# Reading a Binder Against a Methyltransferase, One Substitution at a Time

The surface our binder covered was a mixed one: a helix with greasy and charged faces, a strand edge running into a loop, and a few neighbouring loops with exposed aromatic and proline side chains. It belongs to a class I SAM-dependent methyltransferase from Nesterenkonia, possibly one domain of it. Enzymes of this class transfer a methyl group from S-adenosylmethionine to a substrate. Everything here was computed, not measured: the complexes were modelled, and the binding outcomes were predicted from those models.

Target sequence: MASDDRQLISQWAESLTGCVVDAGCGPGHWTQLLYEIGVDVVGIDMVAEFVESAKERFPSTPFEVGDFRSLPFEDMQLGGILAWYSTIHIPPTEMPAVLDEFVRCLQPGGSLLMGFFSGEHIDKFNHAIAPAYFWPPDQLREELSQRGLSTGRVQTRHDLGSRPHGALWATKSPQKSCQFHTNHQIKGAKAWS

Starting binder sequence: GKEEIIRVFAKALEVFDRNKDEDEINEELKELIEEVLELLKEFADERGSDEESYYELDIAEDIFYRGSSDSIEEALEILMFLIIR

The binder was a small bundle of four helices. In the starting model, its first helix ran along the target's helical residues E49, F50, S53, E56 and R57. Its second helix, the loop after it and the start of its third helix met the target's stretch from N126 to A130, along with R163. Its last helix leaned on the target's P27, F50 and F117, and its C-terminal residue sat by the target's Y85.

## 1. F43H, A44M and R85Q

Tagged F43H, A44M and R85Q, the binder was now predicted to bind the target far more readily, and this mutant became the best design so far. On the binder's second helix, F43 had rested on the target's I129; H43 kept that contact and added a side-chain hydrogen bond to the backbone of I129. Next to it, A44 had touched nothing steadily, while M44 lay against the target's A128. At the C-terminus, Q85 stayed against the target's Y85, but its backbone hydrogen bond moved from H127 to H89. One plausible reason for the gain is the extra hydrophobic contact from M44, though the three substitutions came together and can't be ranked.

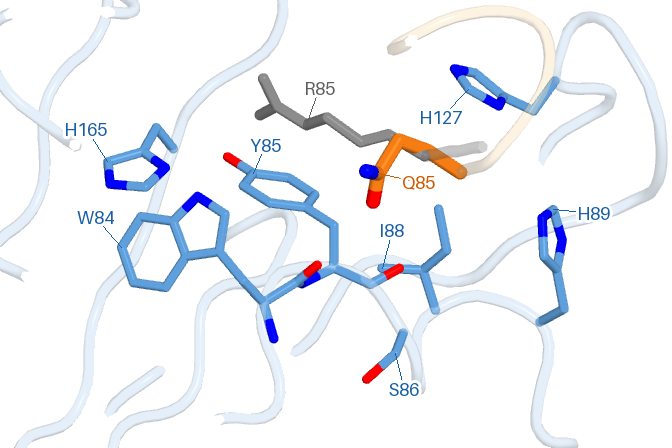
Close-up of R85Q, with the old side chain in gray, the new one in orange and target residues, including Y85, H89 and H127, in blue. Only one of the repeated predictions is pictured each time, with dashes for its possible hydrogen bonds; the text counts only contacts that most of the models share.

## 2. E14Y, G48L and I84Y

Should E14Y, G48L and I84Y be adopted, the model expected the target to be held more weakly, so the best design so far stayed in place. E14, on the binder's first helix, had touched the target's S53 and E56; Y14 kept only E56. In the loop after the second helix, G48 had made a backbone hydrogen bond to the target's N126, and L48 lost it, leaving only a faint contact. On the last helix, Y84 still met P27 and F50, just as I84 had. The lost hydrogen bond may have contributed, but this mutant doesn't isolate it.

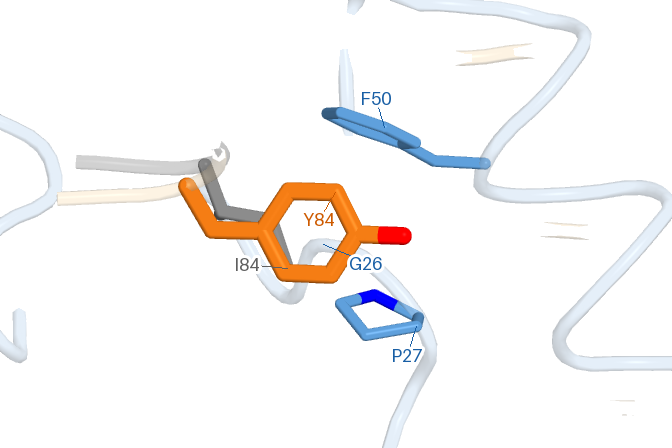
Close-up of I84Y beside the target's P27 and F50.

## 3. D50Y

The likely effect of D50Y was that predicted binding got weaker, and the substitution was not kept. D50 sat in the binder's loop before the third helix, where it formed a salt bridge with the target's R163 and a backbone-to-backbone hydrogen bond with N126. Y50 had no steady contact with the target at all. Its neighbours changed too: G48 lost its backbone hydrogen bond to N126, and S49 lost its side-chain bond to the backbone of H127. Here the substitution stood alone, and the inference is simple: tyrosine carries no negative charge with which to pair with R163.

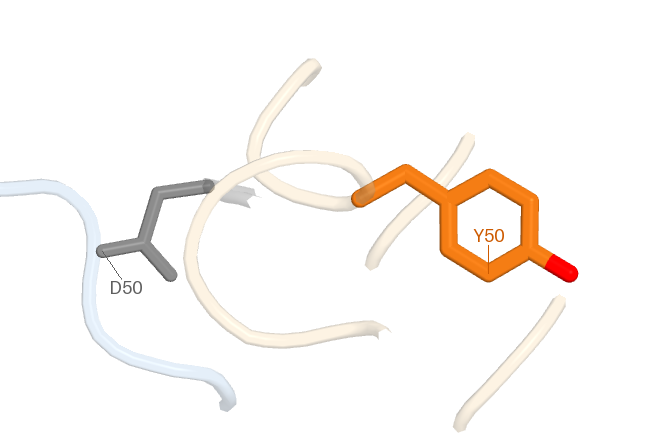
Close-up of D50Y, with the old binder laid onto the new pose; no target residue is close enough to be drawn.

## 4. K2V and Q85N

When K2V and Q85N were applied, contact with the target was predicted to strengthen, and this mutant became the best design so far. At the start of the binder's first helix, V2 kept the contact K2 had made with the target's I129. At the C-terminus, N85 stayed against Y85, and its backbone now hydrogen-bonded to both H89 and H127, where Q85 had reached only H89. I6 and R7 also picked up contact with the target's E49. A likely contributor is that valine, unlike charged lysine, matches the hydrophobic character of I129. The pair was not separated, so N85 may share the credit.

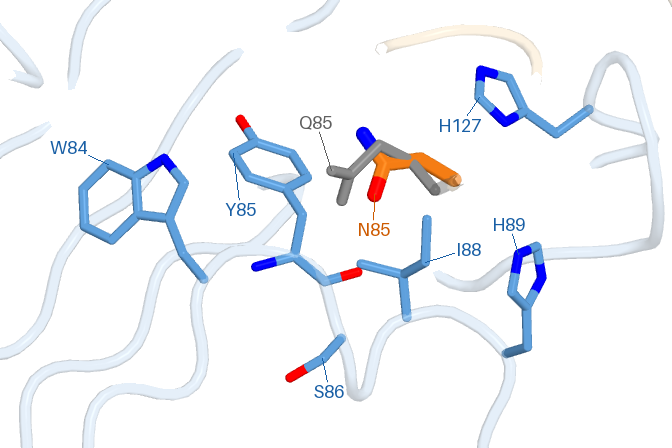
Close-up of Q85N near the target's Y85, H89 and H127.

## 5. S53A and M80I

With S53A and M80I, the binder was predicted to hold the target less firmly, so the previous best was retained. S53, on the binder's third helix, had used its side chain to hydrogen-bond to the backbone of A128 and to R163; A53 kept only the packing against A128. On the last helix, M80 had lain against the target's P27 and H29, while I80 lost P27 and only grazed H29. Isoleucine's shorter reach may explain that second loss. How much each substitution cost can't be read from the pair.

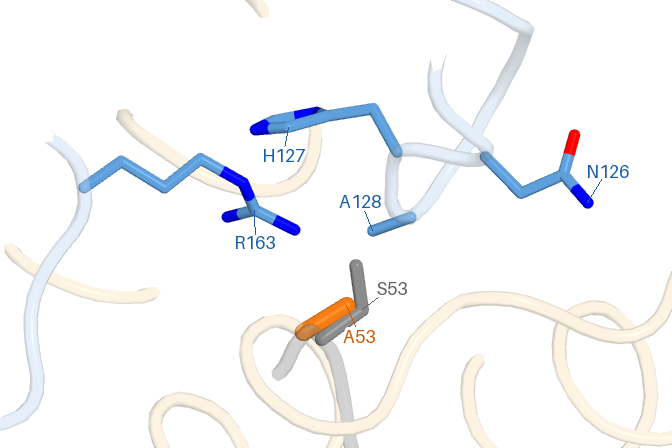
Close-up of S53A, with the target's N126, H127, A128 and R163.

## 6. E3Q, E52V and I84V

Tagged E3Q, E52V and I84V, the binder was predicted to bind the target about as before, and the best design so far did not change. Position 3 had no steady contact with the target either way. On the third helix, V52 still lay against R163, as E52 had, and also met S162. On the last helix, V84 kept both P27 and F50. I6 and R7 lost their contact with E49. The even result probably reflects how much was preserved: valine is smaller than isoleucine but just as nonpolar.

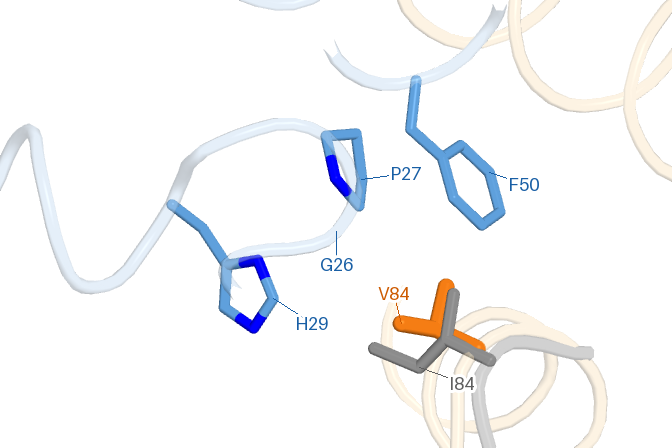
Close-up of I84V beside the target's P27, H29 and F50.

## 7. E14D, S49G and S53A

Should E14D, S49G and S53A be adopted, the target was expected to be held about equally tightly, and the substitutions were not carried forward. D14 formed a salt bridge with the target's R57 and a hydrogen bond to S53, where E14 had only packed against R57. G49, having no side chain to offer, gave up the bonds S49 had made to the backbone of H127 and A128. A53 again lost the hydrogen bonds to A128 and R163. The gains at position 14 may have offset those losses, but the mutant can't prove it.

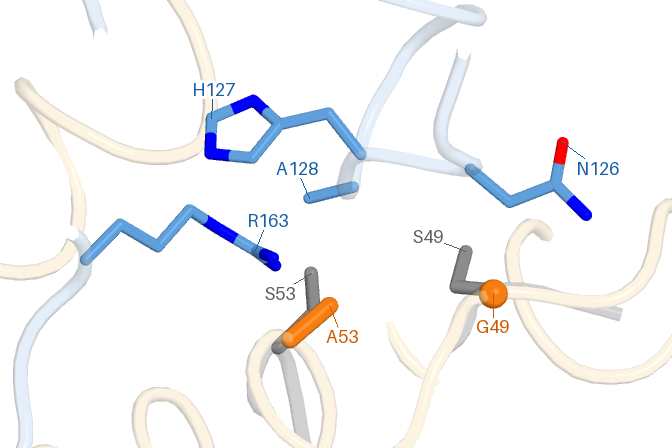
Close-up of S53A and S49G near the target's N126, H127, A128 and R163.

## 8. I6L, E52D and N85L

The likely effect of I6L, E52D and N85L was that predicted binding got much weaker, so the best design so far stood. On the first helix, I6 had touched the target's V47, E49 and F50; L6 kept only F50. D52 scarcely met R163, which E52 had packed against. L85 preserved every contact N85 had made, including both backbone hydrogen bonds. S49 lost its bond to the backbone of H127. The narrower footprint at position 6 may have contributed, but the contacts don't fully explain so large a drop.

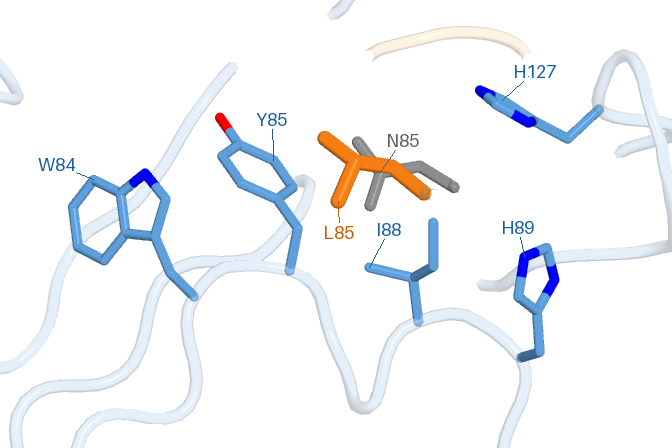
Close-up of N85L near the target's Y85, H89 and H127.

## 9. M80H

When M80H was applied, contact with the target was predicted to weaken, and methionine stayed. This one was tested alone, and it is instructive because H80 still touched the same two target residues, P27 and H29. I6 lost its contact with E49, and the binder's E3 came near that same residue, negative charge facing negative charge. The contact list alone doesn't settle the matter; a fair inference is that the more polar histidine suits P27 less well than methionine does.

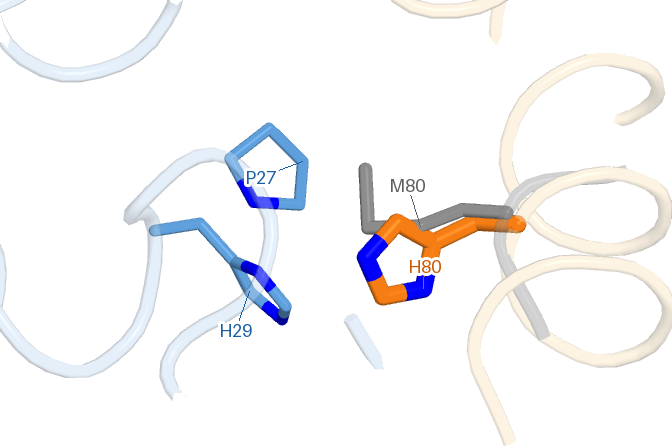
Close-up of M80H beside the target's P27 and H29.

## 10. E14W

With E14W, the binder was predicted to hold the target about as firmly as before, and the substitution was not kept. E14 had packed against the target's R57; W14 lay against E56 instead. R7 also lost its contact with E49. One contact was exchanged for another, which may be why little changed. Position 14, at least for this swap, seemed forgiving of a large aromatic side chain.

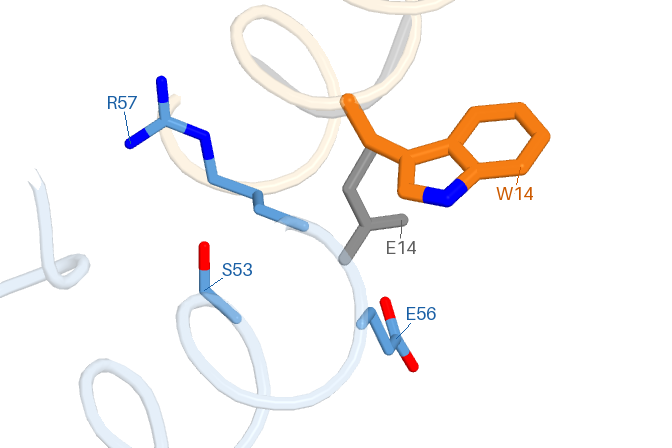
Close-up of E14W with the target's S53, E56 and R57.

## 11. N19T

Tagged N19T, the binder was predicted to bind the target about as readily as before, and the best design so far carried on unchanged. Position 19, towards the far end of the first helix, had no steady contact with the target before or after. R7 lost its contact with E49. Replacing one small polar residue with another, away from the interface, would be expected to matter little.

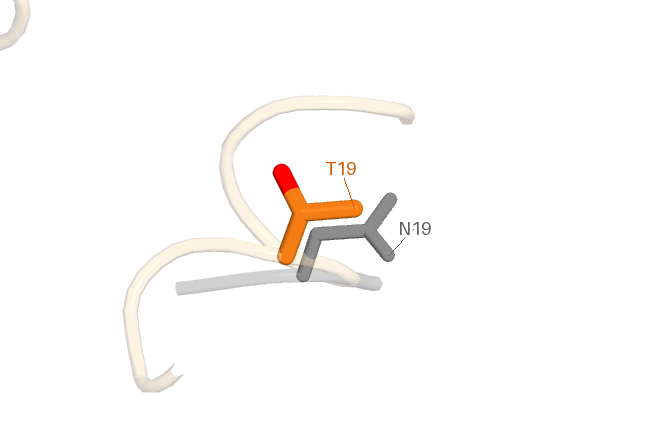
Close-up of N19T; no target residue is close enough to be drawn.

## 12. L40F, M44L and F81N

Should L40F, M44L and F81N be adopted, the target was expected to be held more weakly, so none was retained. On the second helix, F40 gained firmer contact with A128 and I129, and L44 kept A128. H43, however, stopped packing against I129, and R47 lost its side-chain bond to the backbone of I129. On the last helix, F81 had lain against the target's Y85 and F117, while N81 just brushed H127. Swapping a hydrophobic aromatic ring for a polar side chain probably hurt, though the three substitutions were not separated.

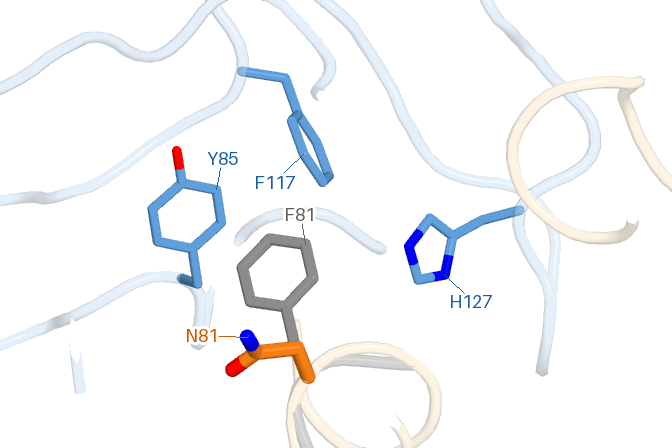
Close-up of F81N near the target's Y85, F117 and H127.

## 13. I6A, F81L and L82M

The likely effect of I6A, F81L and L82M was that predicted binding got weaker, and the earlier residues were kept. A6 held on to F50 but lost V47 and E49. L81 lost Y85 and F117, touching H127 only faintly, whereas M82 still packed against A128 as L82 had. The smaller side chains at positions 6 and 81 covered less of the target, which may account for the decline. Their separate shares remain unknown.

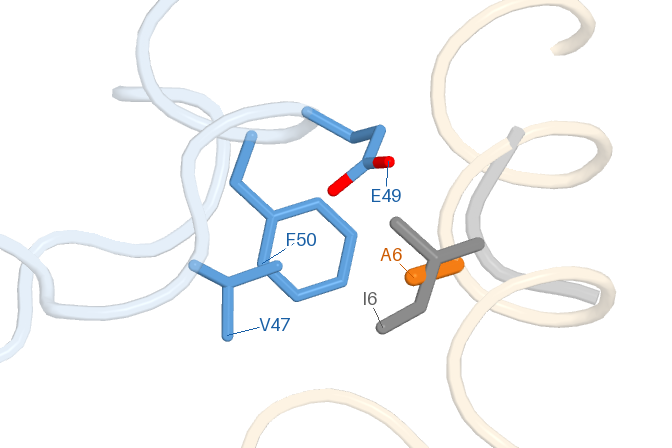
Close-up of I6A beside the target's V47, E49 and F50.

## 14. E14D, S49V and L82Y

When E14D, S49V and L82Y were applied, contact with the target was predicted to weaken, despite some striking new contacts. Y82 left A128, packed against the target's M1 and Y85, and hydrogen-bonded to D5 and R157. D14 stayed against R57 but came close to E56, which is also negative. V49 lost the side-chain bonds S49 had made to the backbone of H127 and A128, and the backbone bonds from G48 and D50 to N126 disappeared as well. The new contacts may not have repaid those lost hydrogen bonds. The best design so far remained in place.

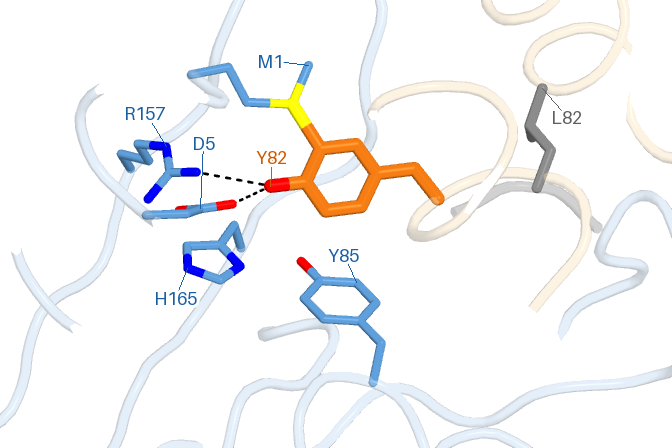
Close-up of L82Y, with the old binder laid onto the new pose and the target's M1, D5, Y85, R157 and H165 drawn.

## 15. A10V

With A10V, the binder was predicted to hold the target more firmly, and this mutant became the best design so far. A10, on the first helix, had only grazed the target's S53; V10 packed against both S53 and F50. I6 lost its contact with E49, yet the prediction still improved. Since the substitution stood alone, the gain belongs to it, and the likely reason is valine's larger hydrophobic surface against F50.

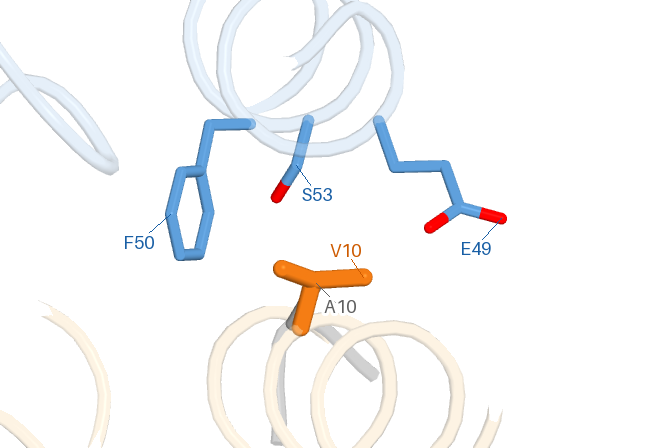
Close-up of A10V with the target's E49, F50 and S53.

## The final design

That last mutant was the overall best, predicted to bind far better than the starting design. It carried K2V, A10V, F43H, A44M and R85N.

Final binder sequence: GVEEIIRVFVKALEVFDRNKDEDEINEELKELIEEVLELLKEHMDERGSDEESYYELDIAEDIFYRGSSDSIEEALEILMFLIIN

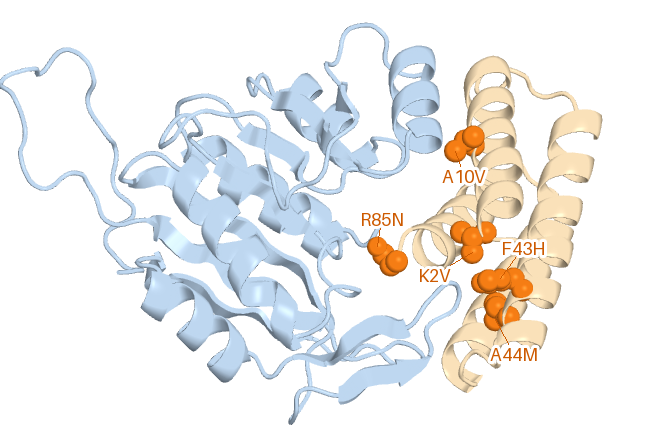
The whole final complex, with the target in pale blue, the binder in pale orange and the side chains that differ from the start as orange spheres.

## What this target wants from a binder

The predictions favored a first helix with a hydrophobic face. Valine at position 10, against F50 and S53, had the clearest support. Valine at position 2, against I129, came in with a partner, and isoleucine at position 6 was replaced only in mutants that were predicted to fare worse. On the last helix, methionine at 80 outperformed histidine in a direct computed test, and phenylalanine at 81 looked worth keeping against Y85 and F117.

The loop wanted precision. Aspartate at 50, facing R163, was the best-supported charged residue, and mutants that lost the nearby backbone bond from G48 to N126 all fared worse in the predictions. Histidine at 43 and methionine at 44 arrived in a strongly improved mutant, but were never tested singly. Asparagine at 85 also came in with a partner.

Other positions were more forgiving. Position 14 accepted tryptophan, and position 19 accepted threonine, without much predicted change. The evidence on serine 49 and serine 53 was mixed, since losing their hydrogen bonds was sometimes tolerated. The predictions advise against giving up the charge at 50 and against assuming that new contacts will make up for a disturbed loop. They also lean, less firmly because those substitutions came in combination, against trimming the hydrophobic contacts at 6 and 81.